# Mutating a nanobody against an LtfC/p132/Gp6 beta-sandwich protein

The target was an LtfC/p132/Gp6 beta-sandwich domain-containing protein from Actinomycetes, and the sequence used may be one domain of it.

Target: MTDIRRPTPTGNLNLPTVGDFTVSYEFSDGSDFPSAAELYFLIGRASGPQTRWDFTINGGVATLKIESEAVAQVKPQTPFWLMLGDLSTSPSTELEILTGRVKKVNANG

Starting nanobody (VHH): QLQLVESGGGLVQAGGSMRLSCAASRNIIDYHMGWHRQAPGKQRELVAKIEGILKLYADSVKGRFTISRDNTKNTVYLQMNSLKVEDTAVYYCAAEDGRTAYEYWGQGTQVTVSS

Predicted starting complex, target first:
């Protein structure tokens, strides 16, 4: 079997209905992020305005905190992408890690 | 249909450790696997998740909890160290289909941390 390309995995971006959103990512194999890496969410239709939420990267851990006011503005079912960039190349490389839709996970949905 | 069965919960003293297991009824390689918890009177929250090459943690458990998976055993683990009374909750295993985002849930296992 020839493996030409795998599609970007699909998932949900689970955001609280109320409160701040905080999350930390690590590589599953324990590797550090590349020294010139960036990790970020793009939220919104590709054809329209998008919001970008950037992680702060320290070694093997990328951390994100988004204040409740900004979180509340993101509606359910809004499309998103989780992007990993490597700025050490020219041009820089970008990888889509995950794509999908926003889901509000509190009981009031 | 994917079935998930949690085990390993129980009573533990604060500062202690506990390991939860989640056995899946079939191959989980194409699923994002995770743990959620719900404490009495609180909303269910994500604890930890493996999404392909990345894994994520809630801020409240970072540095104390570790998620791992063994695809050959179709099993996901949550190692919980330095447990606090605030970690008391029902813990649920969840699988999210990496193609459709459809979610499967276990029935949950109780973890009680005593002071």
């Amino acid at each position: 079997m020839t493996d030409i390309r795998r599609p970007t995995p699909t998932g949900n971006l689970n955001l609280p209905t109320v409160g701040d959103f905080t999350v930390s990512y690590e590589f599953s194999d324990g590797s550090d992020f590349p020294s010139a890496a960036e990790l970020y969410f793009l939220i919104g239709r590709a054809s329209g305005p998008q919001t970008r939420w950037d992680f702060t990267i320290n070694g093997g851990v990328a951390t994100l905190k988004i204040e409740s006011e900004a979180v509340a503005q993101v509606k359910p079912q809004t499309p998103f992408w989780l992007m990993l960039g490597d700025l050490s190349t020219s041009p820089s490389t970008e990888l889509e890690i995950l794509t999908g839709r926003v889901k509000k996970v509190n009981a009031n949905g | 249909q994917l079935q998930l069965v949690e085990s390993g919960g129980g009573l533990v003293q604060a500062g202690g450790s506990m390991r939860l297991s989640c056995a899946a009824s079939r191959n989980i390689i194409d699923y994002h696997m995770g743990w959620h918890r719900q404490a009495p009177g609180k909303q269910r929250e994500l604890v930890a998740k493996i999404e392909g090459i990345l894994k994520l943690y809630a801020d409240s458990v970072k540095g104390r909890f570790t998620i791992s998976r063994d695809n050959t055993k179709n099993t996901v683990y949550l190692q919980m160290n330095s447990l606090k009374v605030e970690d008391t909750a029902v813990y649920y295993c969840a699988a999210e289909d990496g193609r459709t985002a459809y979610e499967y849930w276990g029935q949950g296992t109780q973890v009680t941390v005593s002071s």

The site lay mostly on strands, whose exposed backbone can hydrogen-bond to a partner. The nanobody's CDR2 loop ran along target V23 to S28, including the aromatic Y25 and F27, while CDR3 met target T10 to N12 and K103.

Numbering is sequential along each chain rather than by an antibody scheme, and residues belong to the binder unless marked as the target's. All structures and mutation effects came from computational prediction, and none was measured.

## K to L at position 49, T to N at 100, E to S at 103

Predicted affinity fell sharply. In CDR3, E103 had hydrogen-bonded to target N12 and formed a salt bridge with target K103, while K49 and T100 only grazed the surface. Losing the negative charge was a plausible cause, but the variant could not be placed reliably, leaving its contacts unknown.

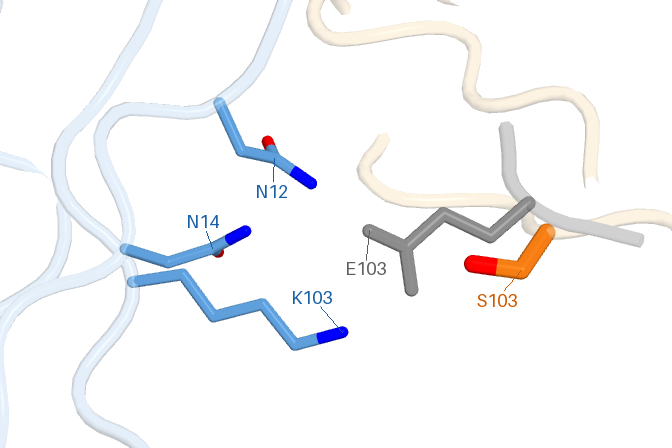
E to S at position 103 near target N12, N14 and K103, with the old side chain gray, the new one orange and target residues blue. The close-ups each come from a single predicted structure, whose polar contacts are dashed; the text counts only contacts that most of the models share.

## I to V at position 53, K to G at 55, E to D at 103

The calculation strongly disfavored this variant and found no dependable binding geometry. I53 had rested against target F27 and I97, and K55 against target E26 and S28. Every mutation shortened a side chain, which may have reduced both CDR2 packing and the acid's reach toward target K103.

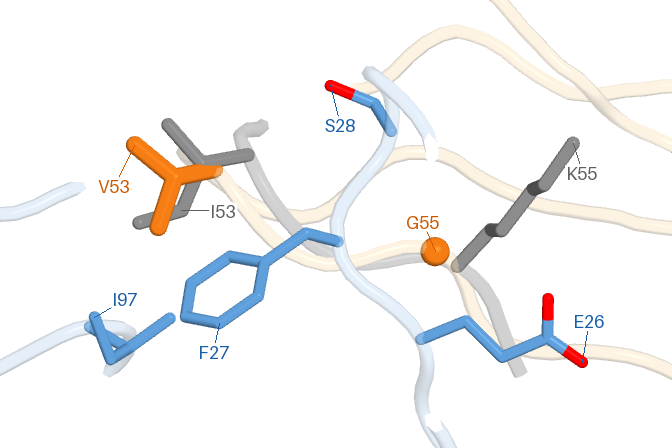
I to V at position 53 and K to G at 55, near target E26, F27, S28 and I97.

## I to T at position 53, T to Q at 100, E to H at 103

By the model, binding became far less likely, and the arrangement was uncertain. Threonine brought a hydroxyl to a hydrophobic contact with target F27 and I97, and histidine removed the charge facing target K103. Either could have hurt.

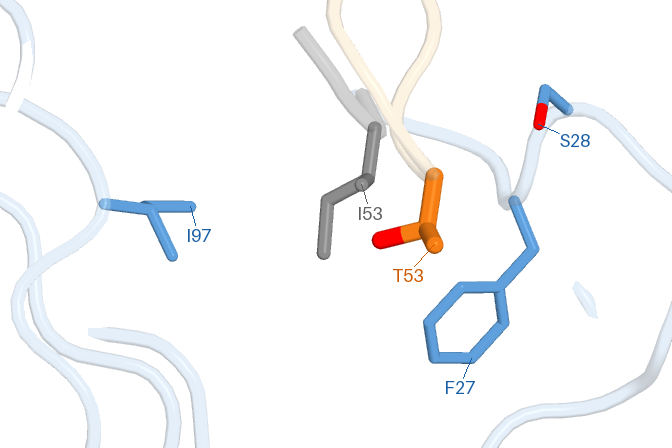
I to T at position 53, near target F27, S28 and I97.

## G to I at position 98, A to G at 101

Predicted binding was reduced. Both CDR3 positions kept their backbone hydrogen bonds, to target T10 and N12 respectively. However, isoleucine added no packing, and glycine lost alanine's contact with target G11, suggesting that even a methyl group was useful there.

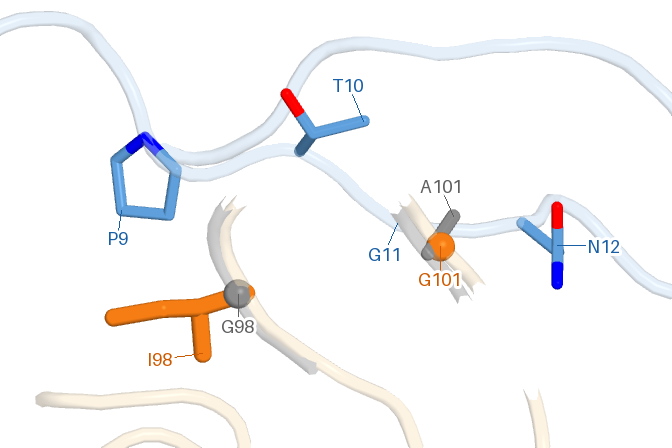
G to I at position 98 and A to G at 101, along target P9 to N12.

## G to L at position 52, Y to H at 57, E to M at 96

Predicted affinity was much lower, and no trustworthy complex emerged. E96 had hydrogen-bonded to both the backbone and side chain of target N12, a role methionine is poorly suited to fill. The CDR2 mutations may also have disturbed contacts with target S24, E26 and S28.

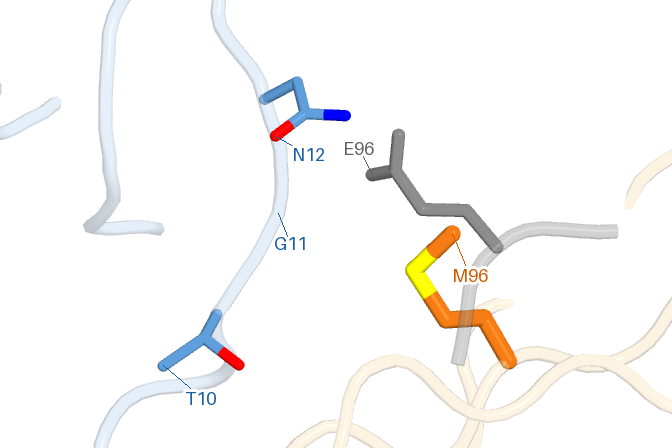
E to M at position 96, near target T10, G11 and N12.

## E to F at position 51, I to L at 53, L to F at 54

These CDR2 mutations greatly reduced predicted binding. Phenylalanine could not reproduce the hydrogen bond from E51 to target Y25, and the new shapes at 53 and 54 may have fitted poorly against target F27 and I97. Without a reliable structure, neither explanation could be checked.

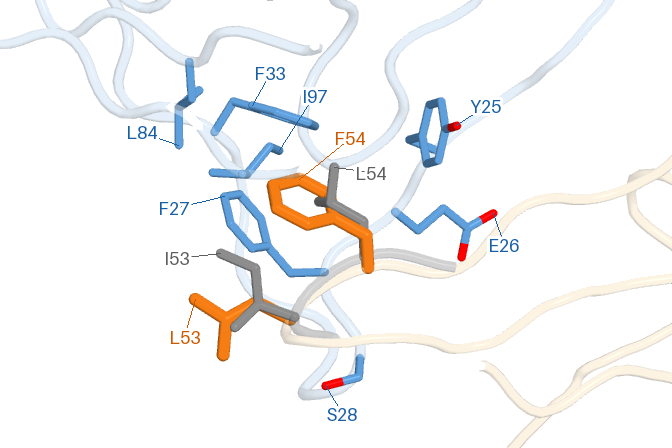
I to L at position 53 and L to F at 54, near target Y25, F27 and I97.

## I to N at position 53, K to H at 55, E to Y at 96

This variant was much less likely to bind, by the model, and its placement was unresolved. Polar asparagine probably suited target F27 and I97 less well than isoleucine had, while a bulky ring replaced the acid that had bonded to target N12.

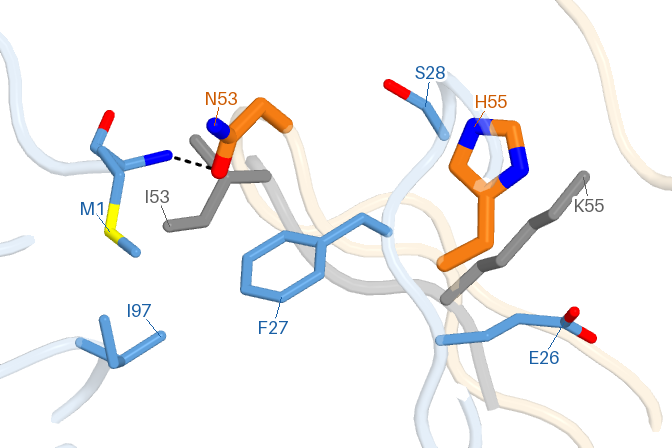
I to N at position 53 and K to H at 55, near target E26, F27, S28 and I97.

## G to S at position 52, D to S at 97, G to T at 98

Predicted binding improved, making this the best design so far. T98 kept the backbone pairing with target T10, added another hydrogen bond to it and touched target P9. S52 bonded to the backbone of target I97, replacing glycine's bond to target S28, while S97 stayed peripheral. Elsewhere, E51 gained contact with target L98 and Y57 lost its backbone bond to target S24. Replacing two flexible glycines may also have steadied the loops. All three mutations were carried forward.

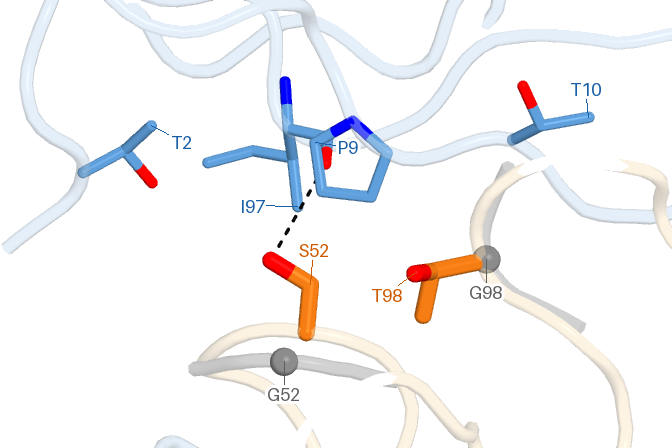
G to S at position 52 and G to T at 98, near target P9, T10 and I97.

## T to G at position 98, R to T at 99

Predicted affinity dropped far below that of the best design so far, with no convincing bound structure. Glycine removed the side chain that had met target P9 and may have loosened CDR3. R99 had only brushed target T10, so its contacts explained little.

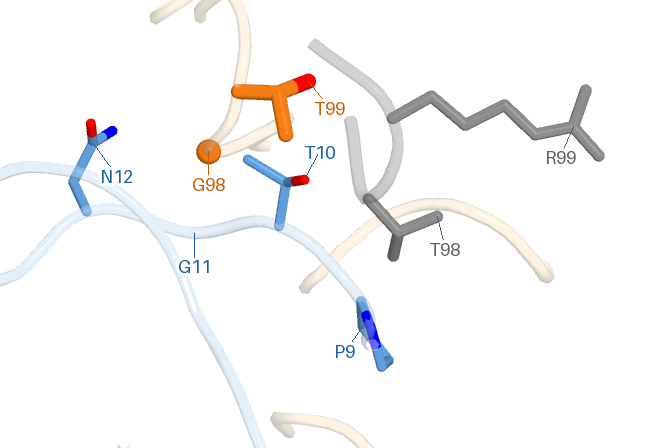
T to G at position 98 and R to T at 99, overlaid on the earlier design's pose beside target P9 to N12.

## H to V at position 32, E to S at 96, T to L at 98

The combination was heavily disfavored by the calculation, which could not settle on a placement. H32 in CDR1 had bonded to the backbone of target T10, and E96 to target N12. Valine's side chain cannot hydrogen-bond, and serine was perhaps too short. Leucine's part was unclear.

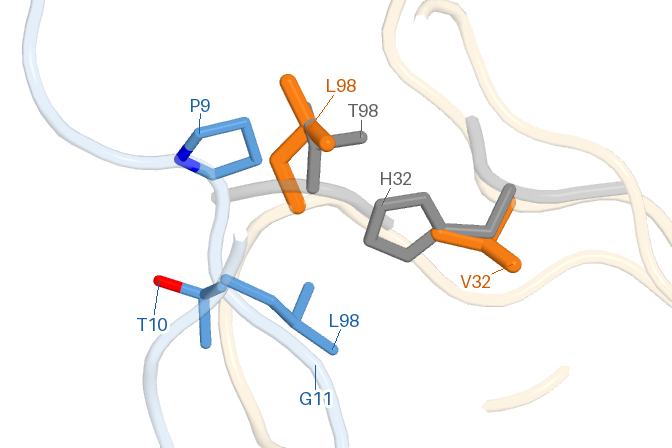
H to V at position 32 and T to L at 98, overlaid on the earlier design's pose near target P9, T10 and L98.

## Y to L at position 57, S to P at 97, A to V at 101

Predicted binding was greatly reduced, and the new contacts were uncertain. Y57 had lain against target E26, and A101 against target G11. Losing the ring, crowding the alanine's position or constraining CDR3 with proline could each have contributed.

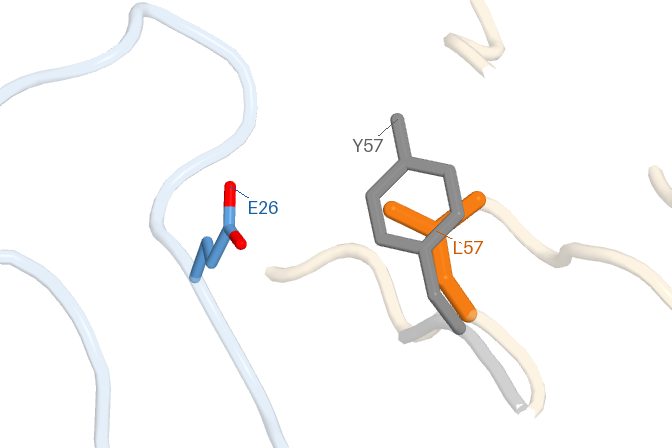
Y to L at position 57, beside target E26.

## K to L at position 55, L to Q at 56

Predicted affinity increased, and both CDR2 mutations were kept. L55 preserved the backbone pairing with target E26 and contact with target S28, but no longer packed against that glutamate. Q56 lay against target V23 and Y25, as leucine had. The contacts did not explain the gain.

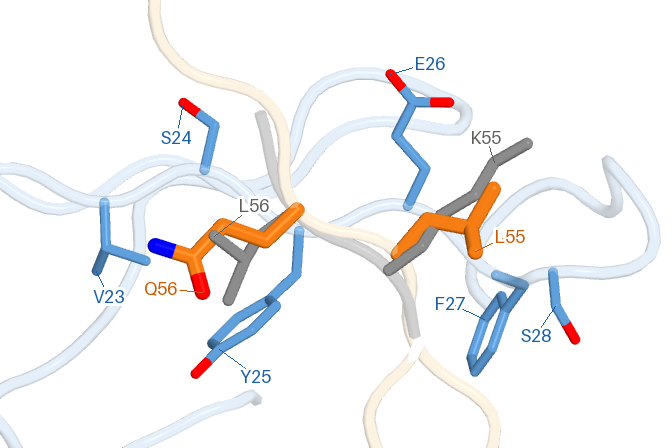
K to L at position 55 and L to Q at 56, along target V23 to S28.

## S to G at position 52, L to R at 55, E to S at 96

Predicted affinity decreased. R55 gained a salt bridge with target E26 and a hydrogen bond to the backbone of target S28, while position 52 made little contact before or after. But S96 lost glutamate's hold on target G11 and N12, and A101 also lost its bond to target N12. These and other losses apparently outweighed the new charge pair.

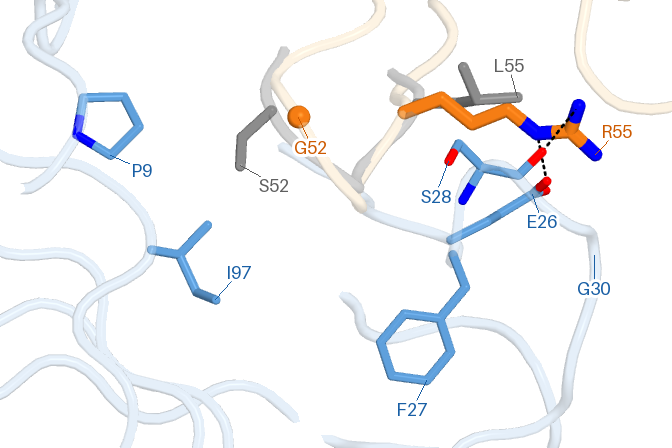
S to G at position 52 and L to R at 55, near target P9, E26, S28 and I97.

## S to Y at position 52, L to K at 55, Q to L at 56

The model judged this variant less likely to bind. Y52 packed against target P9 and I97, and K55 regained packing with target E26, but L56 lost target V23. In CDR3, A101 and E103 both lost hydrogen bonds to target N12, suggesting that changes in one loop had shifted the other.

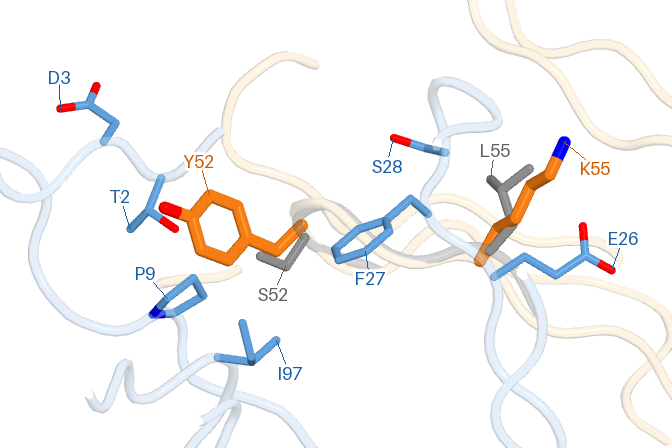
S to Y at position 52 and L to K at 55, near target P9, E26, S28 and I97.

## Q to Y at position 56, A to L at 101

Predicted affinity was far lower. Y56 retained contact with target V23 and Y25, and L101 reached target T10 as well as G11. Yet positions 96, 101 and 103 each lost a hydrogen bond to target N12, possibly because the larger leucine displaced CDR3.

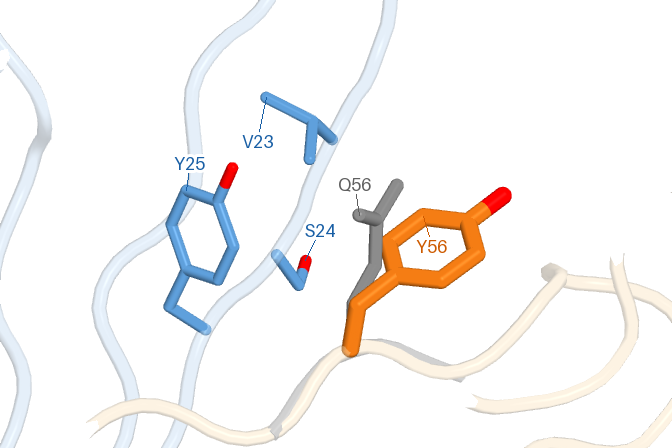
Q to Y at position 56, near target V23, S24 and Y25.

## Q to L at position 56, T to V at 98, R to T at 99

The calculation favored this variant, and its mutations were kept. L56 still covered target V23 and Y25, V98 retained only the backbone pairing with target T10, and T99 remained peripheral. Elsewhere, Y57 recovered its backbone bond to target S24, and K49 and Q43 bonded to the backbones of target N12 and V18 respectively. Some contacts disappeared, including that of L54 with target I97. The gain may have reflected a small resettling of the interface.

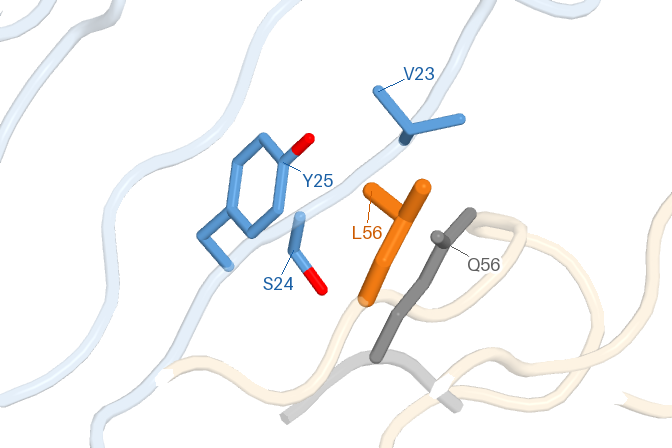
Q to L at position 56, near target V23, S24 and Y25.

## What this target wants from a binder

That last variant was the best overall, with far higher predicted affinity than the start and a confidently modelled interface. It carried S52, L55, S97, V98 and T99, with position 56 back to leucine.

Final design: QLQLVESGGGLVQAGGSMRLSCAASRNIIDYHMGWHRQAPGKQRELVAKIESILLLYADSVKGRFTISRDNTKNTVYLQMNSLKVEDTAVYYCAAESVTTAYEYWGQGTQVTVSS

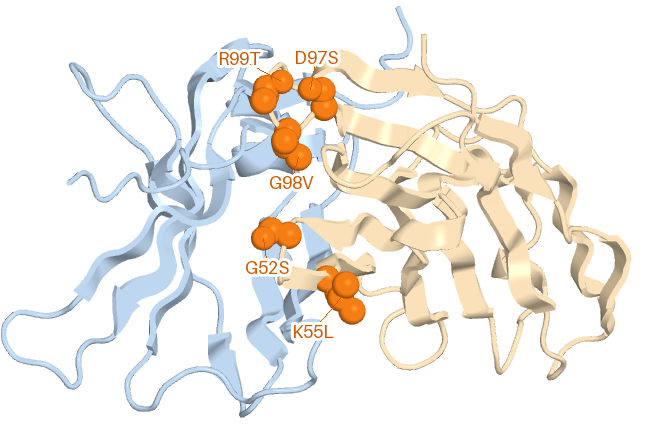
The final complex, with the target pale blue, the binder pale orange and side chains that differ from the start as orange spheres.

The predictions favored a CDR2 whose backbone at 53, 55 and 57 paired with target S28, E26 and S24. Aliphatic side chains at 53, 54 and 56 covered target V23, Y25 and F27, although glutamine also served at 56. Leucine at 55 and tyrosine at 57 completed this stretch, and polar E51 and H32 bonded to target Y25 and T10.

In CDR3, they favored glutamates at 96 and 103 for target N12 and K103, a small alanine at 101, and beta-branched threonine or valine at 98. They disfavored variants that replaced I53, A101 or either glutamate, and extra packing or a new salt bridge did not compensate when hydrogen bonds to target N12 were lost. Because every variant combined mutations, these preferences for single positions remain inferences.